Designing a minibinder against an alginate export domain-containing protein

The binder covers a surface made mostly of strands, where aromatic and aliphatic side chains lie alongside a few charged ones. The target is an alginate export domain-containing protein from Alphaproteobacteria, possibly just one domain of it.

Target: MLMNDADSNSAHVHYSPTAKYSIGVRHEYFRDPKVNVTSFQMNNLIKRWNKKNEQANFYVKSGVGVARDDGEYDPAAYTGIALDWETRRYFTSYENRFFWADETEQFAMHKARVGIAPYVGDYGDLHTWLMLEAHYDAGEEDTFHVTPLVRFFKGNTLLEAGYNLDDGVMFNFVQRF

Starting binder, 72 residues and largely helical: EIHFNLSAEEMLVMVNTMRRVIKLGPLKKFFKKNPDAKDAFLKLFYMLVGSHDELTDEQKQKYFDEILEALQ

Structure prediction before any mutation:
Amino acid sequence: MLMNDADSNSAHVHYSPTAKYSIGVRHEYFRDPKVNVTSFQMNNLIKRWNKKNEQANFYVKSGVGVARDDGEYDPAAYTGIALDWETRRYFTSYENRFFWADETEQFAMHKARVGIAPYVGDYGDLHTWLMLEAHYDAGEEDTFHVTPLVRFFKGNTLLEAGYNLDDGVMFNFVQRF
Amino acid sequence: EIHFNLSAEEMLVMVNTMRRVIKLGPLKKFFKKNPDAKDAFLKLFYMLVGSHDELTDEQKQKYFDEILEALQ
């Protein structure tokens, strides 16, 4: 998984032995403070709600690692939740993350999305979503971004592209194996 | 820029932090209840530490032994 957004670049590799959890390695570069974080991350599916033509999910995501800031190294840890709800037409999600790296970096991130599918696709088709994402970071300097984006997915591949007038291009790519 | 190649000092801090978190208890208990999750973690840990180009084989083995002891 490769991601580029207003505040950071990141890459993830995850392995999911079952549907109930995944474990991976994550590397992040936070551009403004110029901090690199490398962590082991675990995602736990706490609950899945299935109904005809809709699904909701509740995850806990946690990580432990190291932060590097200008030749200094601090232990890092973070935890948060992710909630999503999807029908064939509508999408909403919320995610937070509370991040602590000793003396180097501490912040709370909040991210919410809403989306609509302009057409309804069947399994295996190319699926298209029009989405709006709000992203709020509370830390030394609070930041808030709203980004319109388009998501495409087909099979095991997901692409997202968006643009924010203040912060530029968002681009995300996910490949599942 | 995204880098997975940790310095030797970054690796030391990473291993020590993970060992301490495992020893707190809840993560150790989770891995005992979920041996496939433990195996997945160890594969990733071996990949990260074992592929390091600046660590000696002795240092790598030390880190492996420390993590295995914490998981006991």

All structures and binding effects here are a prediction model's estimates, not measurements. Each variant edits the template, meaning the best binder so far.

Problem: L6 rests on target T38, and F31 grazes target I23. How does L6D+F31Y fare?

Solution: It scores below the template and has no reliable pose. Both edits add polarity at nonpolar contacts, so either could be responsible.

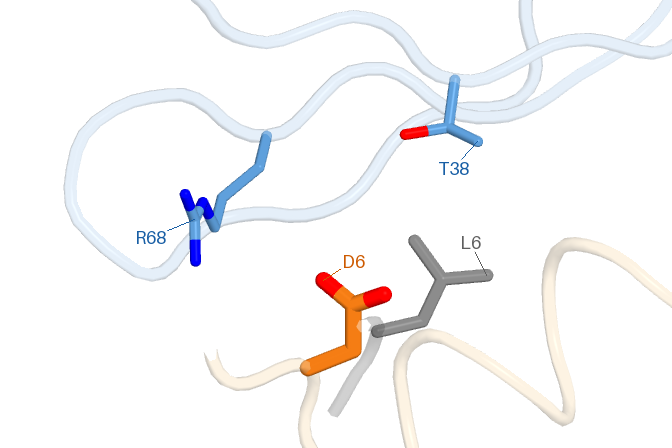
L6D near target T38 and R68, with the old side chain gray, the new one orange and target residues blue. Dashes in these pictures mark polar contacts in a single prediction; the text follows the consensus of the predictions, so the two can differ.

Problem: D36 only brushes target P17 and Y21. What does D36W do?

Solution: It is predicted to weaken binding, and the binder's placement becomes uncertain. Tryptophan may be too bulky here, or the helix may miss an aspartate near its start.

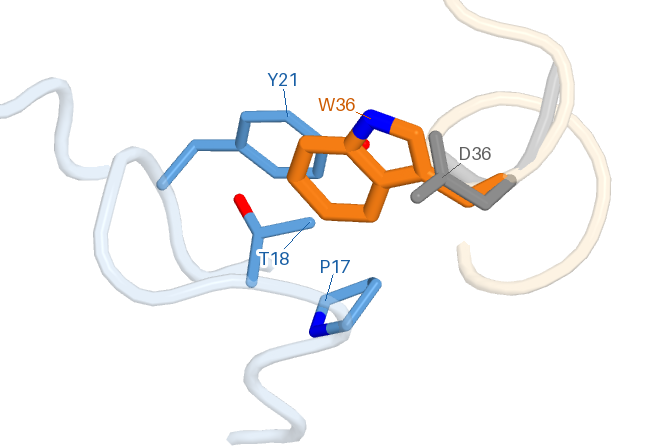
D36W with target P17, T18 and Y21.

Problem: D57, in the fourth helix, has no lasting target contact. What follows from D57P?

Solution: The score is essentially unchanged, and the template stays. Proline also makes no steady contact, and is probably tolerated because it sits at the start of the helix.

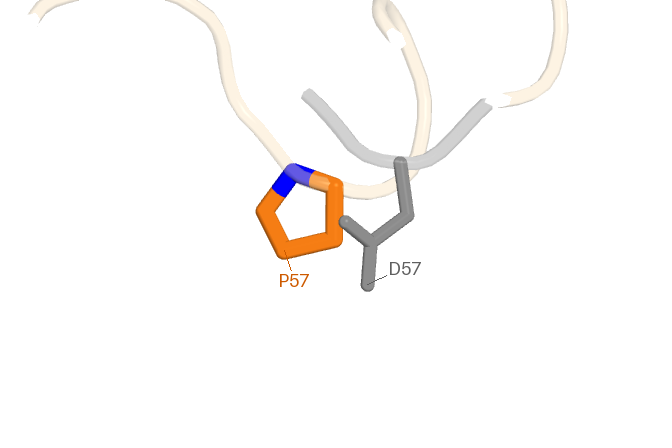
D57P, with no target residue near enough to show.

Problem: In the first helix, M18 touches target F40 and V64, and V21 touches target V64. How does M18V+V21A compare?

Solution: It is predicted to bind more tightly and becomes the template. V18 keeps only the F40 contact, A21 still reaches V64, and binder L44 gains target V25. Smaller side chains may let the helices settle against the strands, though the edits' contributions cannot be separated.

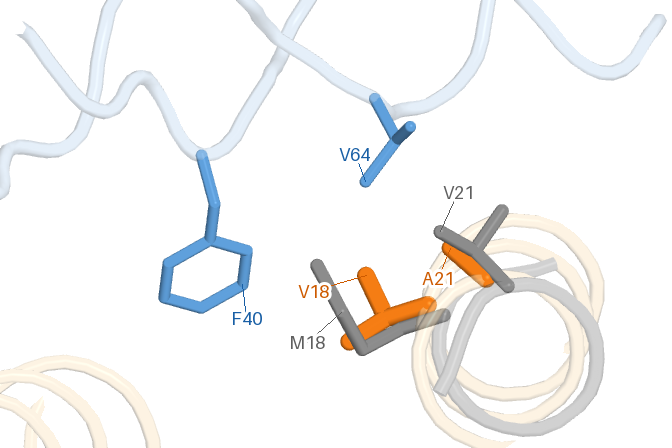
M18V+V21A with target F40 and V64.

Problem: L12, also in the first helix, has no steady target partner. What is the effect of L12E?

Solution: The variant scores level with the template and is not kept. Glutamate finds no partner either, so the charge probably faces solvent.

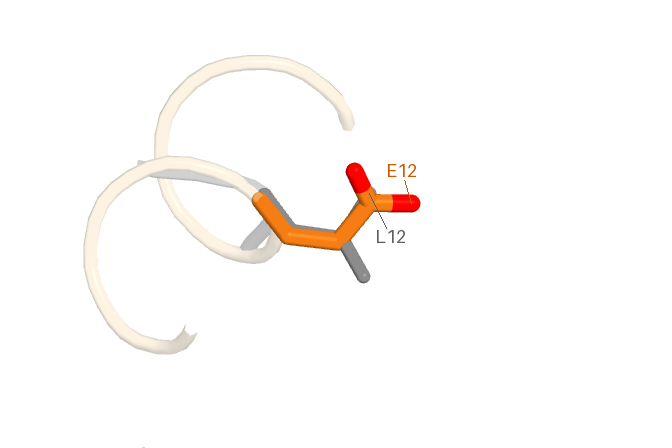
L12E, with no target residue in range.

Problem: A37, in the third helix, lies against target Y21 and hydrogen-bonds to it through the backbone. How does A37G fare?

Solution: The edit is computed to be favorable and is carried forward. The hydrogen bond survives, while the packing on Y21 disappears, as does binder D36's contact with target P17. Removing the methyl group may ease the backbone's approach, but the contacts alone do not explain the gain.

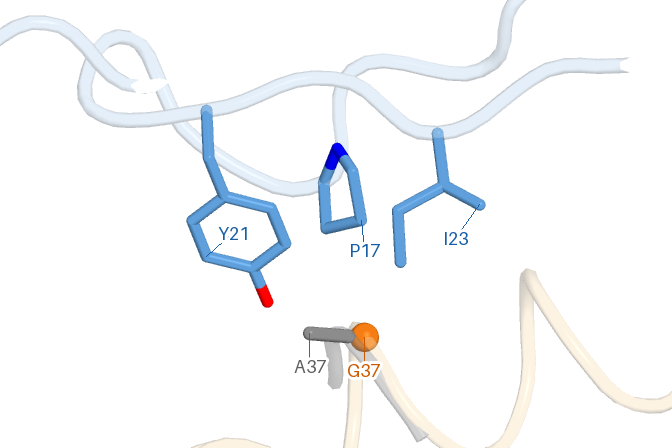
A37G with target P17, Y21 and I23.

Problem: F31, in the second helix, now sits against target I23. What happens with F31N?

Solution: It scores far below the template, with no dependable pose. A small amide probably cannot replace the ring's hydrophobic contact, and the binder's own packing may suffer too.

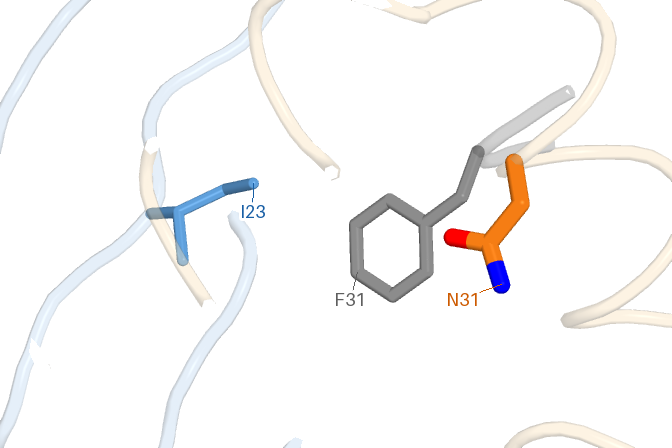
F31N with target I23.

Problem: L6 touches target T38, E9 touches target Y73, and L44 spans target Y15, I23, G24 and V25. How does L6V+E9D+L44A compare?

Solution: It is predicted to bind much more weakly and cannot be placed with confidence. All three side chains get shorter. L44A is the likeliest culprit given leucine's broad footprint, but it is not tested alone.

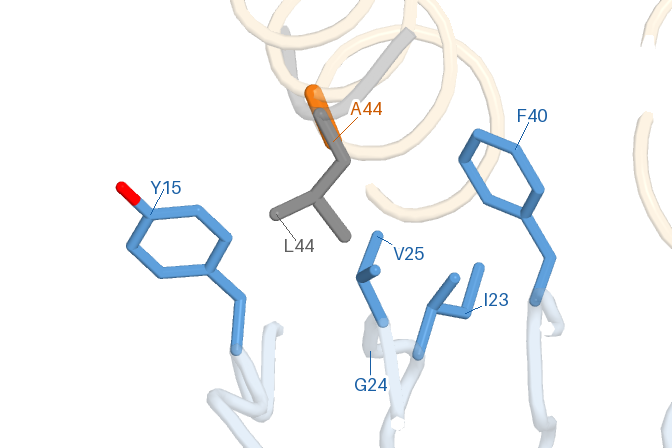
L44A with target Y15, I23, G24, V25 and F40.

Problem: S7 hydrogen-bonds to target Y73, L48 touches target F40, and T56 has no regular target contact. What does S7E+L48I+T56S do?

Solution: It is superior by the score and becomes the template. E7 keeps the hydrogen bond, lies against Y73 and forms a salt bridge with target R68. I48 adds target V25, while S56 stays clear of the interface. Binder V13 also gains Y73, and binder D36 regains target P17. The charge pair is a plausible reason, though the edits arrive together.

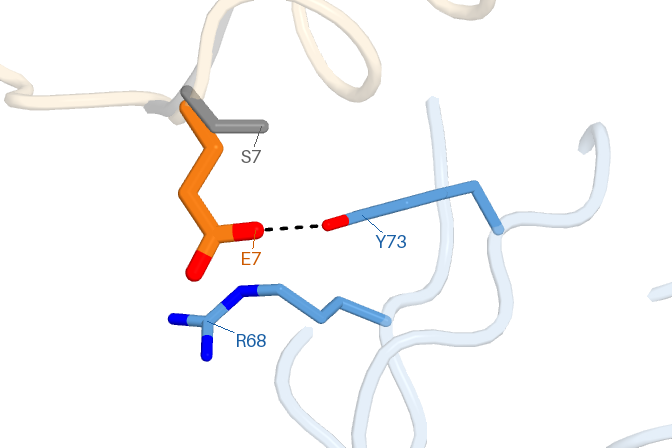
S7E with target R68 and Y73.

Problem: E7 engages target R68 and Y73, while A70 has no steady target contact. What follows from E7S+A70E?

Solution: The pair is computed to be strongly unfavorable, and no trustworthy pose emerges. Serine cannot form the salt bridge, but earlier templates dock with serine here, so A70E may contribute, perhaps by disturbing the binder's fold.

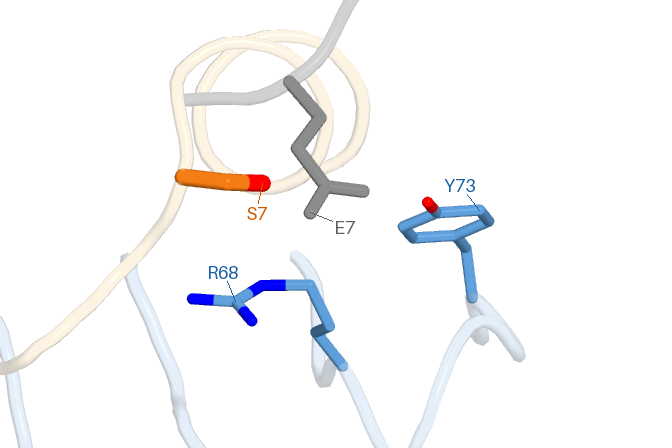
E7S with target R68 and Y73.

Problem: E7 pairs with target R68, E9 leans on target Y73, and F30 covers target Y21 and M42. How does E7K+E9F+F30V fare?

Solution: It is far inferior by the score, and its position is unresolved. Lysine could repel R68, valine could leave a gap where the ring lies, and phenylalanine replaces a charge with bulk. The blame cannot be apportioned.

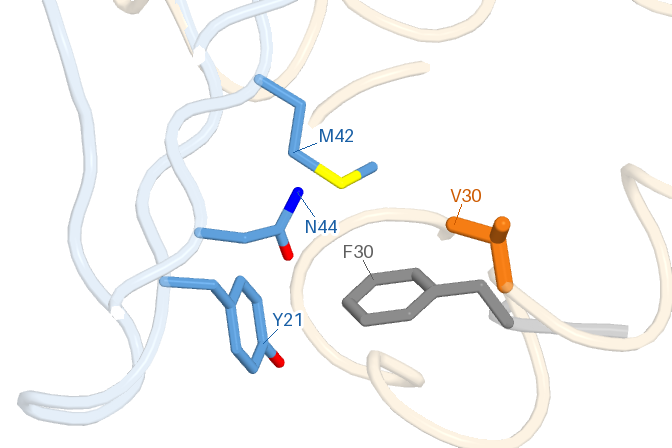
F30V with target Y21, M42 and N44.

Problem: I48 touches target V25 and F40. What is the effect of I48L?

Solution: The predicted binding is about the same, so the template keeps isoleucine. Leucine retains only F40, while binder K43 gains target Y15 and binder I2 loses target V13. Either isomer seems to serve, suggesting that the gain from S7E+L48I+T56S comes mainly from its other edits.

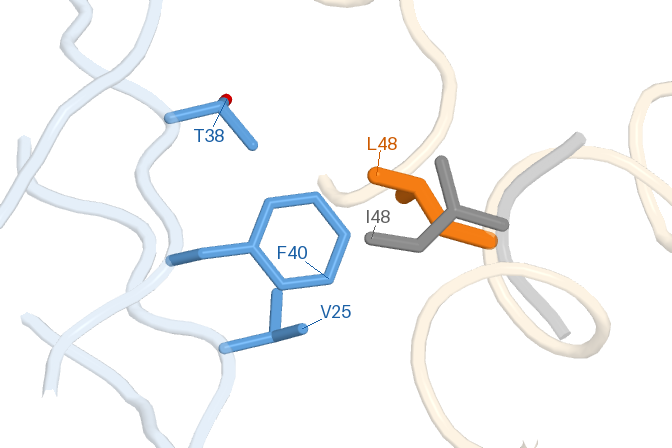
I48L with target V25, T38 and F40.

Problem: F41, in the third helix, rests against target F40. How does F41I compare?

Solution: It is predicted to weaken binding greatly, leaving no convincing pose. Hydrophobicity alone appears insufficient, since a shorter, branched side chain probably cannot fill the ring's space.

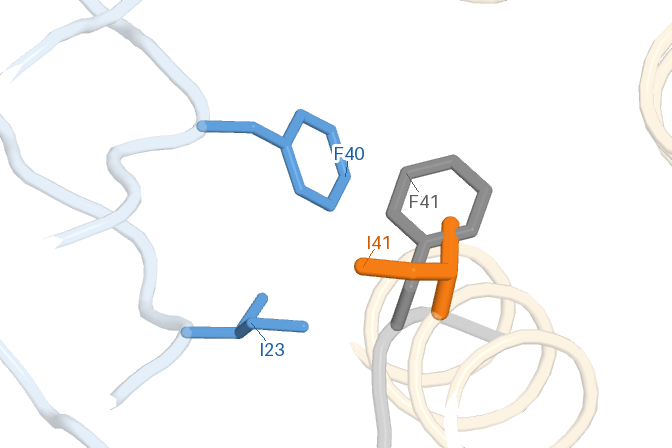
F41I with target I23 and F40.

Problem: D36 touches target P17. What happens with D36F?

Solution: It scores well below the template, again without a reliable placement. Both aromatic replacements tried here lose ground, which points to crowding or to a need for aspartate near the helix's start.

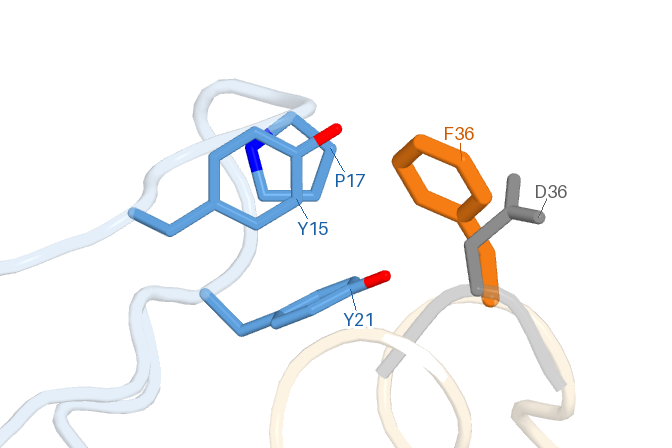
D36F with target Y15, P17 and Y21.

Problem: H52, in a loop, has no persistent target contact. What does H52T do?

Solution: It is predicted to strengthen binding and becomes the template. T52 makes no steady contact either, though binder M14 picks up target G65. The effect is presumably indirect, and the contacts leave it largely unexplained.

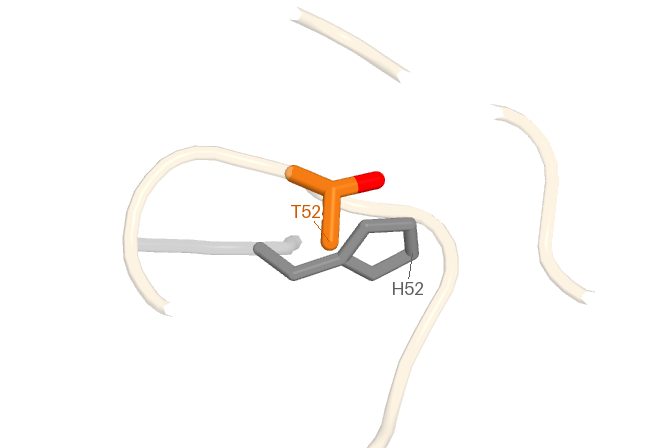
H52T, with no target residue close enough to draw.

The best design carries S7E+M18V+V21A+A37G+L48I+H52T+T56S. It scores far above the start and has a confidently predicted interface.

Final binder: EIHFNLEAEEMLVMVNTVRRAIKLGPLKKFFKKNPDGKDAFLKLFYMIVGSTDELSDEQKQKYFDEILEALQ

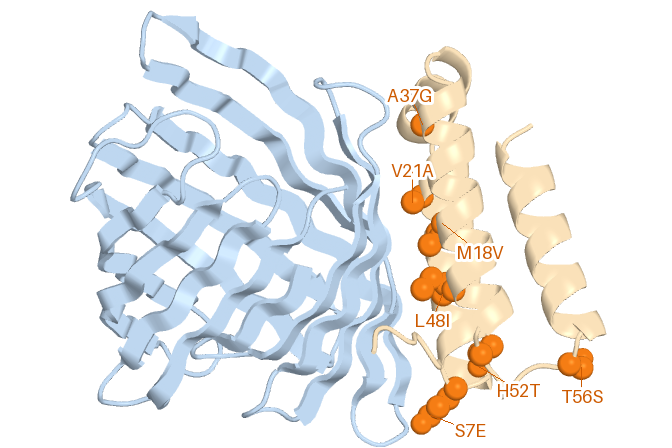
The final complex, with the target pale blue, the binder pale orange and side chains that differ from the start as orange spheres.

The predictions favor a hydrophobic center on target F40, surrounded by binder M14, V18, F41, L44, F45 and I48. They favor phenylalanine at binder positions 31 and 41, both against target I23, and accept leucine or isoleucine at 48. Binder F30, on target Y21 and M42, and L44, reaching target Y15, also look worth keeping, although each is changed only alongside other edits.

At the polar edge, the predictions favor glutamates at binder positions 7 and 10 facing target R68 and Y73. Small residues suit binder positions 18 and 21 as a pair, glycine suits 37, where the backbone bonds to target Y21, and threonine is preferred to histidine at 52. Off the interface, binder positions 12 and 57 tolerate the changes tried. The computed results argue against aromatic bulk at binder position 36, against giving up the rings at 31 or 41 and, less certainly, against a positive charge facing target R68.